Scientist: The binder covers a face of the target made mostly of strands. The target is a lipid/polyisoprenoid-binding YceI-like domain-containing protein from Flavobacteriales: MMTPKLLFLLAIGSAAFCRAEAQQFMTREGQVHFFSSTPLEDIEADNGQMSAILDEATGGFAFQVQMRAFHFPKALMEEHFNESYVESDAFPKATFRGTLEAWDPSMEGQGPVAVVAQGEFDFHGVKTARSIPGEIVRKDGKWVLDARFDIALKDHNIQVPAVVRDNIAATIAVDVHAELAPR

The starting binder is a 91-residue minibinder: SKEEEIKALLKRLARLLAMKEEVEKKFEEAKKKYNKALKEREENKNGSEEKRKKIEKKINELMEIMATLYFKIGDLSIEIRRVIRRLEELQ

Predicted starting complex, target first:
């Protein structure tokens, strides 16, 4: 004598058991925006092709962006970015590899929680140790990550020629948004 | 010539697709090993410090391998799309 509600509870139990095996969360459509404000103009670019992986069990975290996937409103600036500033043919990718501090996967169902990604950021052939603050929240079966950090161009051997120095800040603000799905 | 470029692009596309399939297989193998190492960690949570450290080192190494393979799949996917677009432009 099983009621429809009892059958539903049994089905939920079975689905929960299967989902307990999914421990890695991933995306290839992470959003990266950078912004630089100068006295002459605001300069910004977008990249919608960041790859990221998060391991739920350990907080292991890594991301990668292709430099040539950044789009600028001005085509000449995009060309200078790739050819002169970041040298995309020689250094085609920026990567981060590390772990999330204060990582607690049991925070599901709460609002955004502050985390810090501790690791190594490789950009323009220069690796730097970085602490990247951000927020993470469990939403609709995904981990949603938002982070913001600055890159000092000098820290990564990027020269800004005097002729364009007023148009490009020495520090670039970077915003990251990623919705990582279980795999 | 255009015809020679098309032939070269088709050959490159076939290589990229084969490479992507191979890397995808390696990723799934690494993920399987990683998940097994996580189970091993739980089974040995009360084990010796030396054994627990060895398991944690294995987990960290496999995480690095999975991330590297995942990124390579993404790189290959971008190149495949670029080759397909170039082929379409040459139509």
């Amino acid at each position: 004598m099983m009621t429809p509600k009892l059958l539903f509870l049994l089905a939920i139990g079975s689905a929960a058991f299967c989902r307990a095996e999914a421990q890695q969360f991933m995306t290839r459509e992470g959003q990266v925006h950078f912004f630089s404000s100068t006295p002459l103009e605001d300069i910004e670019a977008d990249n919608g092709q960041m790859s990221a992986i998060l391991d739920e069990a350990t907080g292991g975290f890594a991301f990668q962006v292709q430099m040539r996937a950044f789009h600028f409103p001005k085509a000449l600036m995009e060309e200078h970015f790739n050819e002169s500033y970041v040298e995309s043919d020689a250094f085609p990718k920026a990567t981060f590899r590390g772990t999330l501090e204060a990582w607690d996967p049991s925070m599901e169902g709460q609002g955004p929680v502050a985390v810090v990604a501790q690791g190594e950021f490789d950009f323009h052939g220069v690796k730097t140790a970085r602490s990247i603050p951000g927020e993470i929240v469990r939403k609709d079966g995904k981990w949603v990550l938002d982070a913001r950090f600055d890159i000092a161009l000098k820290d990564h051997n990027i020269q800004v020629p005097a002729v364009v120095r007023d148009n490009i800040a020495a520090t670039i603000a970077v915003d990251v948004h990623a919705e990582l799905a279980p795999r | 010539s255009k015809e020679e470029e098309i032939k070269a692009l088709l050959k490159r596309l076939a290589r990229l697709l084969a490479m992507k399939e191979e890397v995808e297989k390696k990723f799934e193998e690494a993920k399987k090993k990683y998940n097994k190492a996580l189970k091993e960690r739980e089974e040995n949570k009360n084990g010796s410090e030396e054994k627990r450290k060895k398991i944690e080192k294995k987990i960290n190494e496999l995480m690095e391998i999975m991330a590297t393979l995942y990124f390579k799949i993404g790189d290959l996917s971008i190149e495949i799309r670029r080759v397909i677009r170039r082929l379409e432009e040459l139509q």

Colleague: Two of its helices make the contacts. Every structure and outcome here comes from computation, not from an assay.

Scientist: What about methionine in place of the binder's Lys31 and leucine in place of Phe71? Lys31 touches target Gln24 and Arg183; Phe71 lies against target Ser51, Ala62, Phe63, Gln64 and Arg97.

Colleague: That mutant is a much poorer predicted binder. Met31 loses lysine's hydrogen bond to the Arg183 backbone, and Leu71 misses Ala62 and Arg97. Either loss could matter.

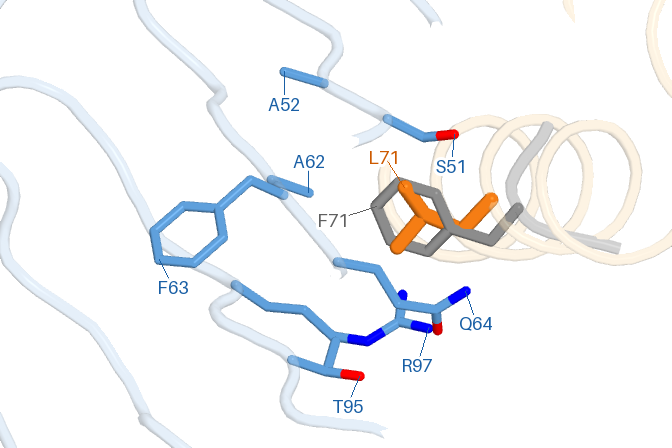
Leucine in place of Phe71 near target Ser51, Phe63 and Gln64, with the old side chain gray, the new orange and target residues blue. Here and below, any dashes link polar atoms that lie close in one sampled model; some don't hold up in repeat predictions, and the text doesn't count them.

Scientist: Tyrosine in place of Phe27, which touches target Met26 and Arg183, and alanine in place of Phe71?

Colleague: It scores far below the parent, the best design so far. Its placement is uncertain, but alanine plausibly leaves the ring's space empty.

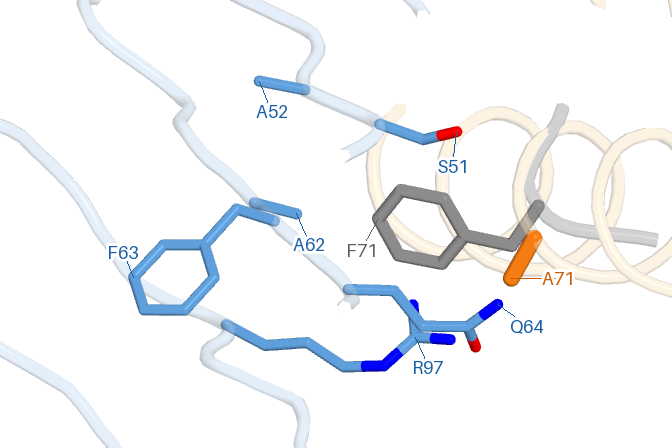
Alanine in place of Phe71, overlaid on the parent's pose near target Ser51, Phe63 and Gln64.

Scientist: Aspartate in place of Glu28, which pairs with target Arg183, and tyrosine in place of Asp75, which bonds to target Gln64, Gln66 and Lys93?

Colleague: The predicted effect is strongly negative, with no reliable arrangement to inspect. Aspartate may fall short, or tyrosine may crowd a polar site.

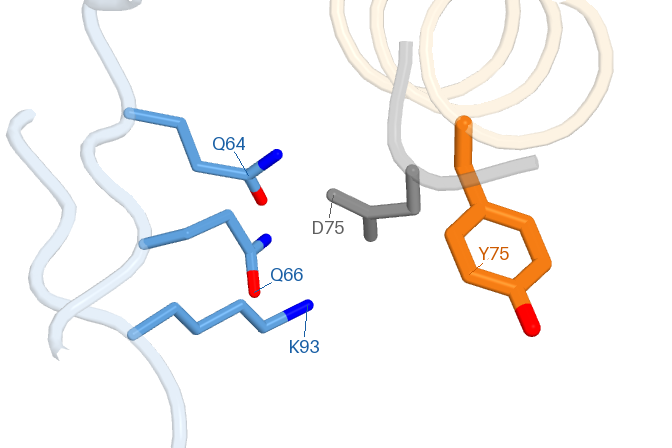
Tyrosine in place of Asp75, with target Gln64, Gln66 and Lys93.

Scientist: Valine in place of Ile78, which grazes target Gln49 and Gln66, and leucine in place of Arg81, which hydrogen-bonds to Gln49?

Colleague: It scores level with the parent, which stays. Val78 skims Gln49 and Leu81 makes no lasting contact, so that bond seems dispensable.

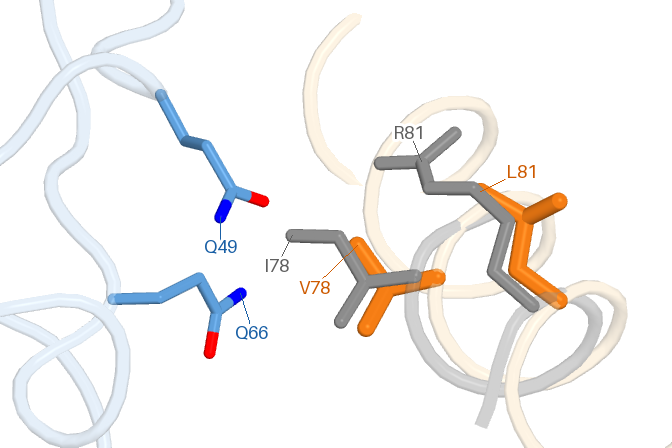
Valine in place of Ile78 and leucine in place of Arg81, with target Gln49 and Gln66.

Scientist: Glutamate in place of Phe27 and tyrosine in place of Glu28, the pair beside target Met26 and Arg183?

Colleague: By the model, it is less likely to bind. Glu27 only brushes Met26, Tyr28 finds no partner, and Lys31 loses its contacts. Shedding both nonpolar packing and a salt bridge probably loosens the first helix.

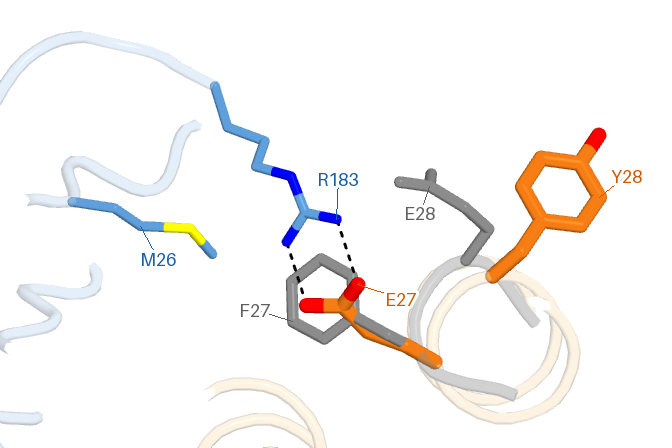
Glutamate in place of Phe27 and tyrosine in place of Glu28, with target Met26 and Arg183.

Scientist: Valine in place of Phe27 and leucine in place of Tyr70? Tyr70 lies along target Met26, Thr27 and Arg28, hydrogen-bonding to the last two.

Colleague: It scores far below the parent and cannot be placed reliably. Smaller side chains may fail to cover what the rings do.

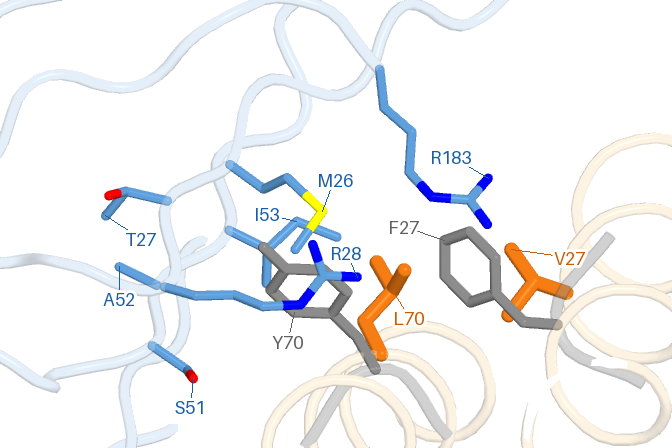
Valine in place of Phe27 and leucine in place of Tyr70, with target Met26, Thr27 and Arg28.

Scientist: Phenylalanine in place of both Tyr70 and Met63, which rests on target Ile53 and Gly60?

Colleague: This is a better predicted binder and becomes the parent. The binder's Phe63 covers target Asp55, Gly60 and Phe61. Phe70 loses the Thr27 bond but reaches Ser51, Ala52 and Ile53. Flat rings may suit these strands, though neither earns the credit alone.

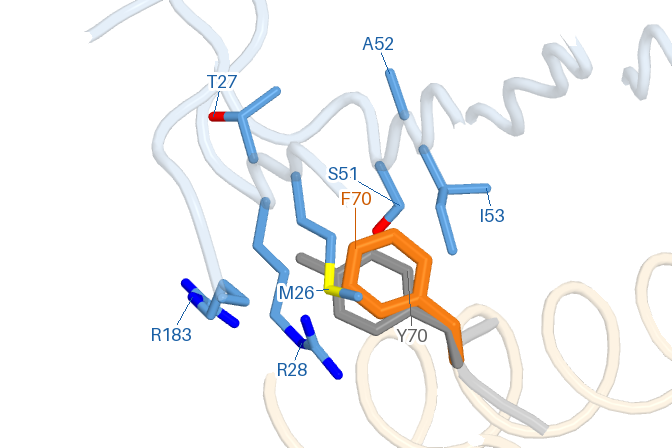
Phenylalanine in place of Tyr70, with target Met26, Arg28, Ser51 and Ile53.

Scientist: From there, tyrosine in place of the binder's Phe63 and serine in place of Phe70, the rings just introduced?

Colleague: The predicted effect is negative. Tyr63 hydrogen-bonds to the backbone of target Gly60 and Phe61, but Ser70 merely grazes Met26. Lost packing likely outweighs the new bonds.

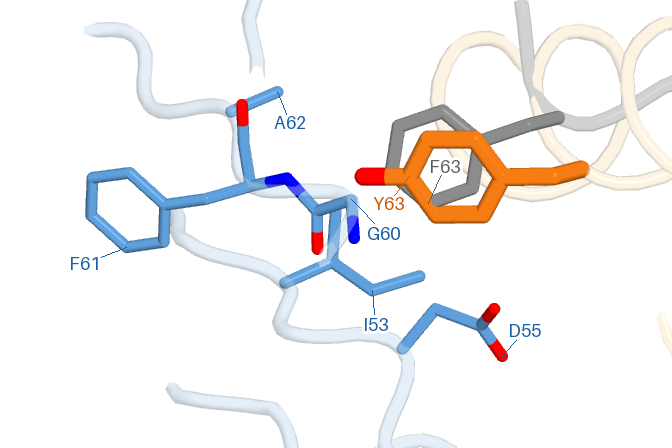
Tyrosine in place of binder Phe63, with target Asp55, Gly60 and Phe61.

Scientist: Tyrosine in place of Thr68, which hydrogen-bonds to target Arg97, and serine in place of Asp75, the partner of target Gln64, Gln66 and Lys93?

Colleague: The predicted effect is neutral, so neither is kept. Tyr68 makes no stable contact. Ser75 loses the salt bridge but bonds to both glutamines, suggesting a small polar group suffices.

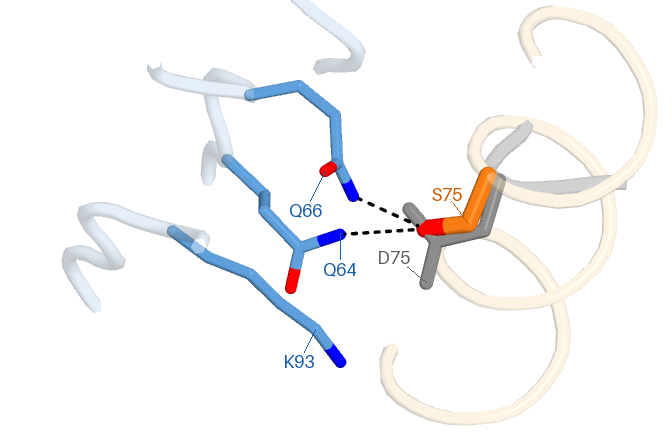
Serine in place of Asp75, with target Gln64, Gln66 and Lys93.

Scientist: Tyrosine in place of the binder's Phe63, over target Asp55, Gly60 and Phe61, now with glutamine in place of Arg82, which skims target Gln66, Arg68 and Ala69?

Colleague: It scores below the parent. Gln82 loses touch, while Tyr63 bonds to the backbone of target Phe61 and Ala62 but rests only on Gly60. Both Tyr63 mutants fall short, hinting that the hydroxyl unsettles the fit.

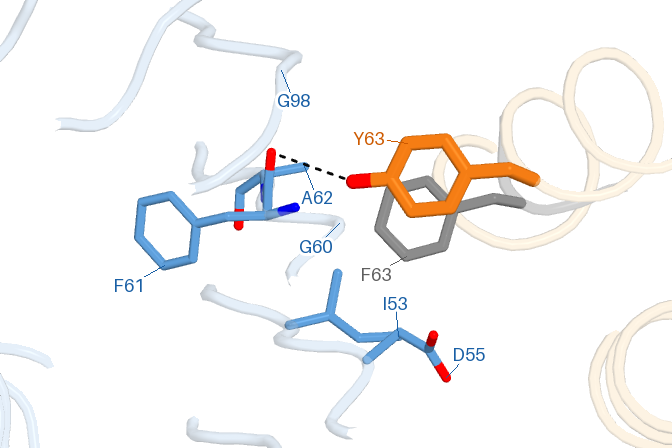
Tyrosine in place of binder Phe63, with target Gly60, Phe61 and Ala62.

Scientist: Phenylalanine in place of Lys31, bonded to the target's Arg183 backbone, and lysine in place of Arg41, which grazes target Ala57 and Thr58?

Colleague: It is a poorer predicted binder. Phe31 meets target Ala22, Gln24 and Arg183, Lys41 loses contact, and the binder's Asn35 no longer bonds to Gln24. The bulky ring may disturb its neighbours.

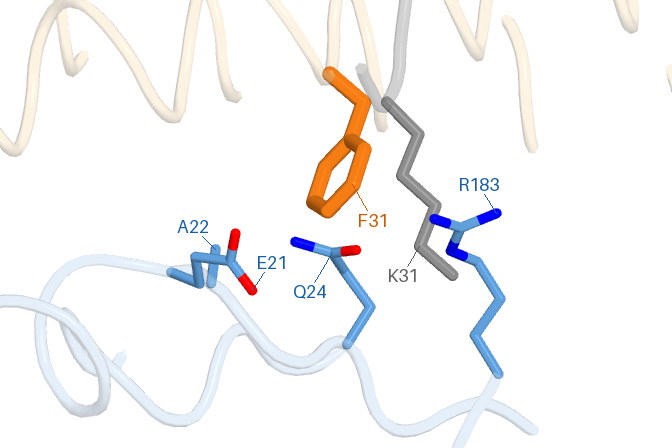
Phenylalanine in place of Lys31, with target Ala22, Gln24 and Arg183.

Scientist: Tyrosine in place of Phe70 and leucine in place of Phe71? These rings span the target from Met26 and Arg28 across Ser51 to Thr95 and Arg97.

Colleague: By the model, it is more likely to bind, and it becomes the parent. Tyr70 regains the target's Thr27 backbone while still touching Ala52 and Ile53. Leu71 covers less, but its backbone bonds to Gln64. Those bonds may help, though both residues also occur in the first mutant, so their setting seems to matter.

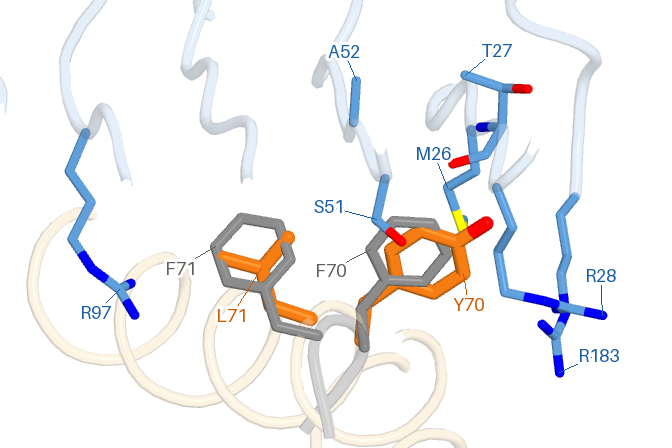
Tyrosine in place of Phe70 and leucine in place of Phe71, with target Thr27, Arg28 and Ser51.

Scientist: Phenylalanine in place of both Glu64, salt-bridged to target Arg97, and Tyr70, bonded to target Thr27?

Colleague: The predicted effect is negative. Phe64 lies against Arg97 and Gly98 without pairing charges, and Phe70 lacks the hydroxyl for Thr27. Binder Tyr34 and Asn35 also lose hydrogen bonds, so packing may not repay the polar losses.

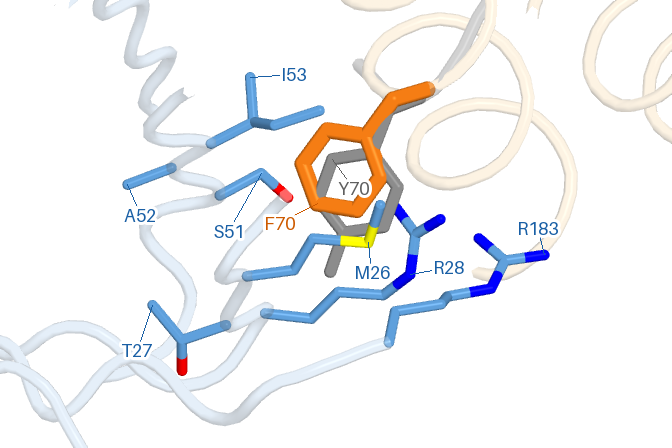
Phenylalanine in place of Tyr70, with target Met26, Thr27 and Arg28.

Scientist: Methionine in place of Lys31, bonded to target Arg183, and serine in place of Thr68, bonded to target Arg97?

Colleague: It scores about even, and the parent stands. Ser68 keeps its bond, and Met31 leans on Gln24 and Arg183. Met31 and Leu71 are tolerated together here, unlike in the first mutant, perhaps thanks to the binder's Phe63.

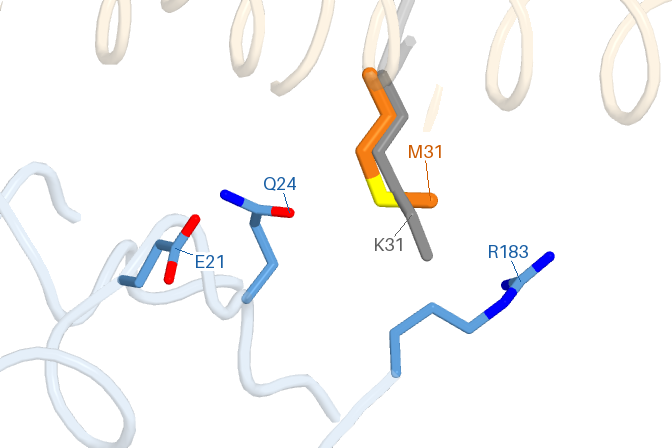
Methionine in place of Lys31, with target Gln24 and Arg183.

Scientist: Asparagine in place of Arg81, bonded to target Gln49, and leucine in place of Arg82, lightly touching target Gln66, Arg68 and Ala69?

Colleague: It is a poorer predicted binder. Asn81 only brushes Gln49, and Leu82 has no lasting contact. That explains little, since losing the Gln49 bond is tolerated with Leu81.

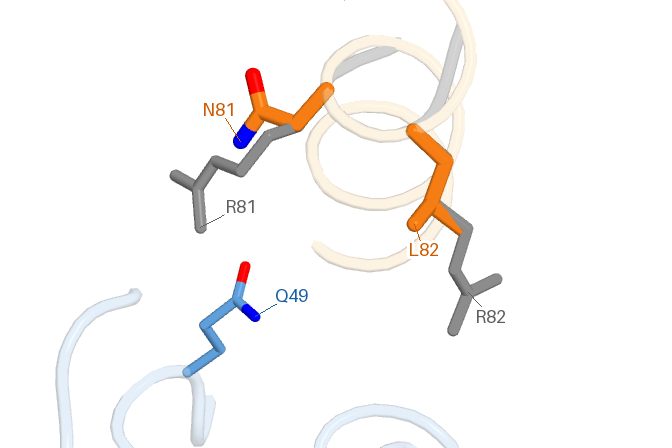
Asparagine in place of Arg81 and leucine in place of Arg82 near target Gln49, with the parent overlaid on the new pose.

Scientist: Glutamine in place of Glu64, paired with target Arg97, and phenylalanine in place of Arg82, near target Arg68?

Colleague: The predicted effect is neutral, and neither is kept. Gln64 hydrogen-bonds to Arg97 and Phe82 rests against Arg68. A polar partner for Arg97 may be enough, even uncharged.

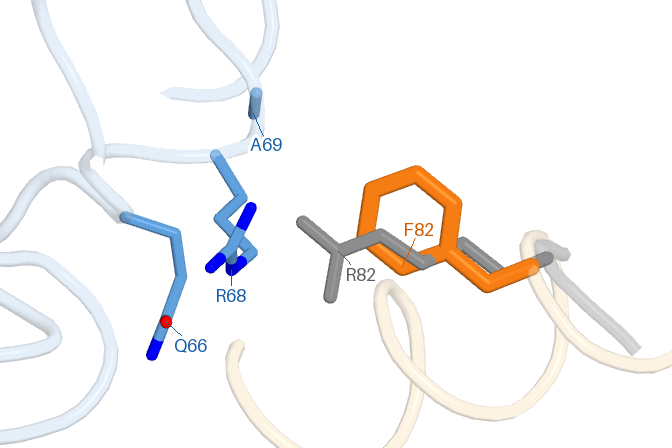
Phenylalanine in place of Arg82, with target Gln66, Arg68 and Ala69.

Scientist: Which design comes out best?

Colleague: The one with just two net substitutions, phenylalanine in place of Met63 and leucine in place of Phe71. It is a far better predicted binder than the start, with a confidently modelled interface: SKEEEIKALLKRLARLLAMKEEVEKKFEEAKKKYNKALKEREENKNGSEEKRKKIEKKINELFEIMATLYLKIGDLSIEIRRVIRRLEELQ

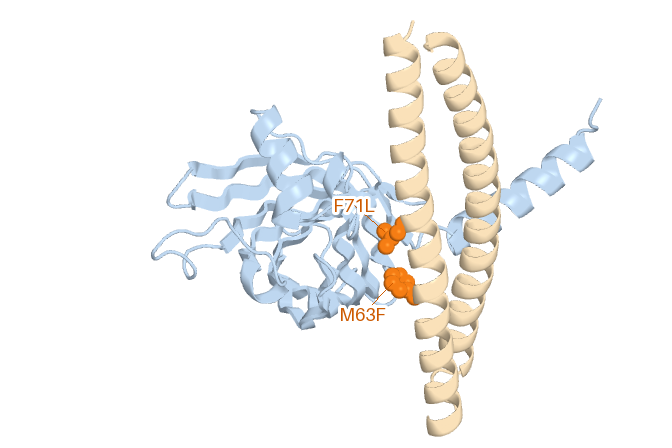
The final complex, with the target pale blue, the binder pale orange and side chains that differ from the start as orange spheres.

Scientist: So what does this target want?

Colleague: The predictions favor a nonpolar centre on the binder's second helix: phenylalanine at 63 over target Gly60 and Phe61, a ring at 70, ideally tyrosine reaching target Thr27, and, in that company, leucine at 71 against target Ser51 and Gln64. On the first helix, they favor keeping Phe27 on target Met26 and Glu28 paired with Arg183.

Around that centre, they favor a polar residue at binder position 64 for target Arg97, a small polar one at 75 for the target's glutamines, and a flexible chain at 31. Positions 68 and 78 look more forgiving. Though the substitutions all come in pairs, the predictions argue against losing the rings at 27 and 70, alanine at 71, tyrosine at 63 or 75, and phenylalanine at 31 or 64.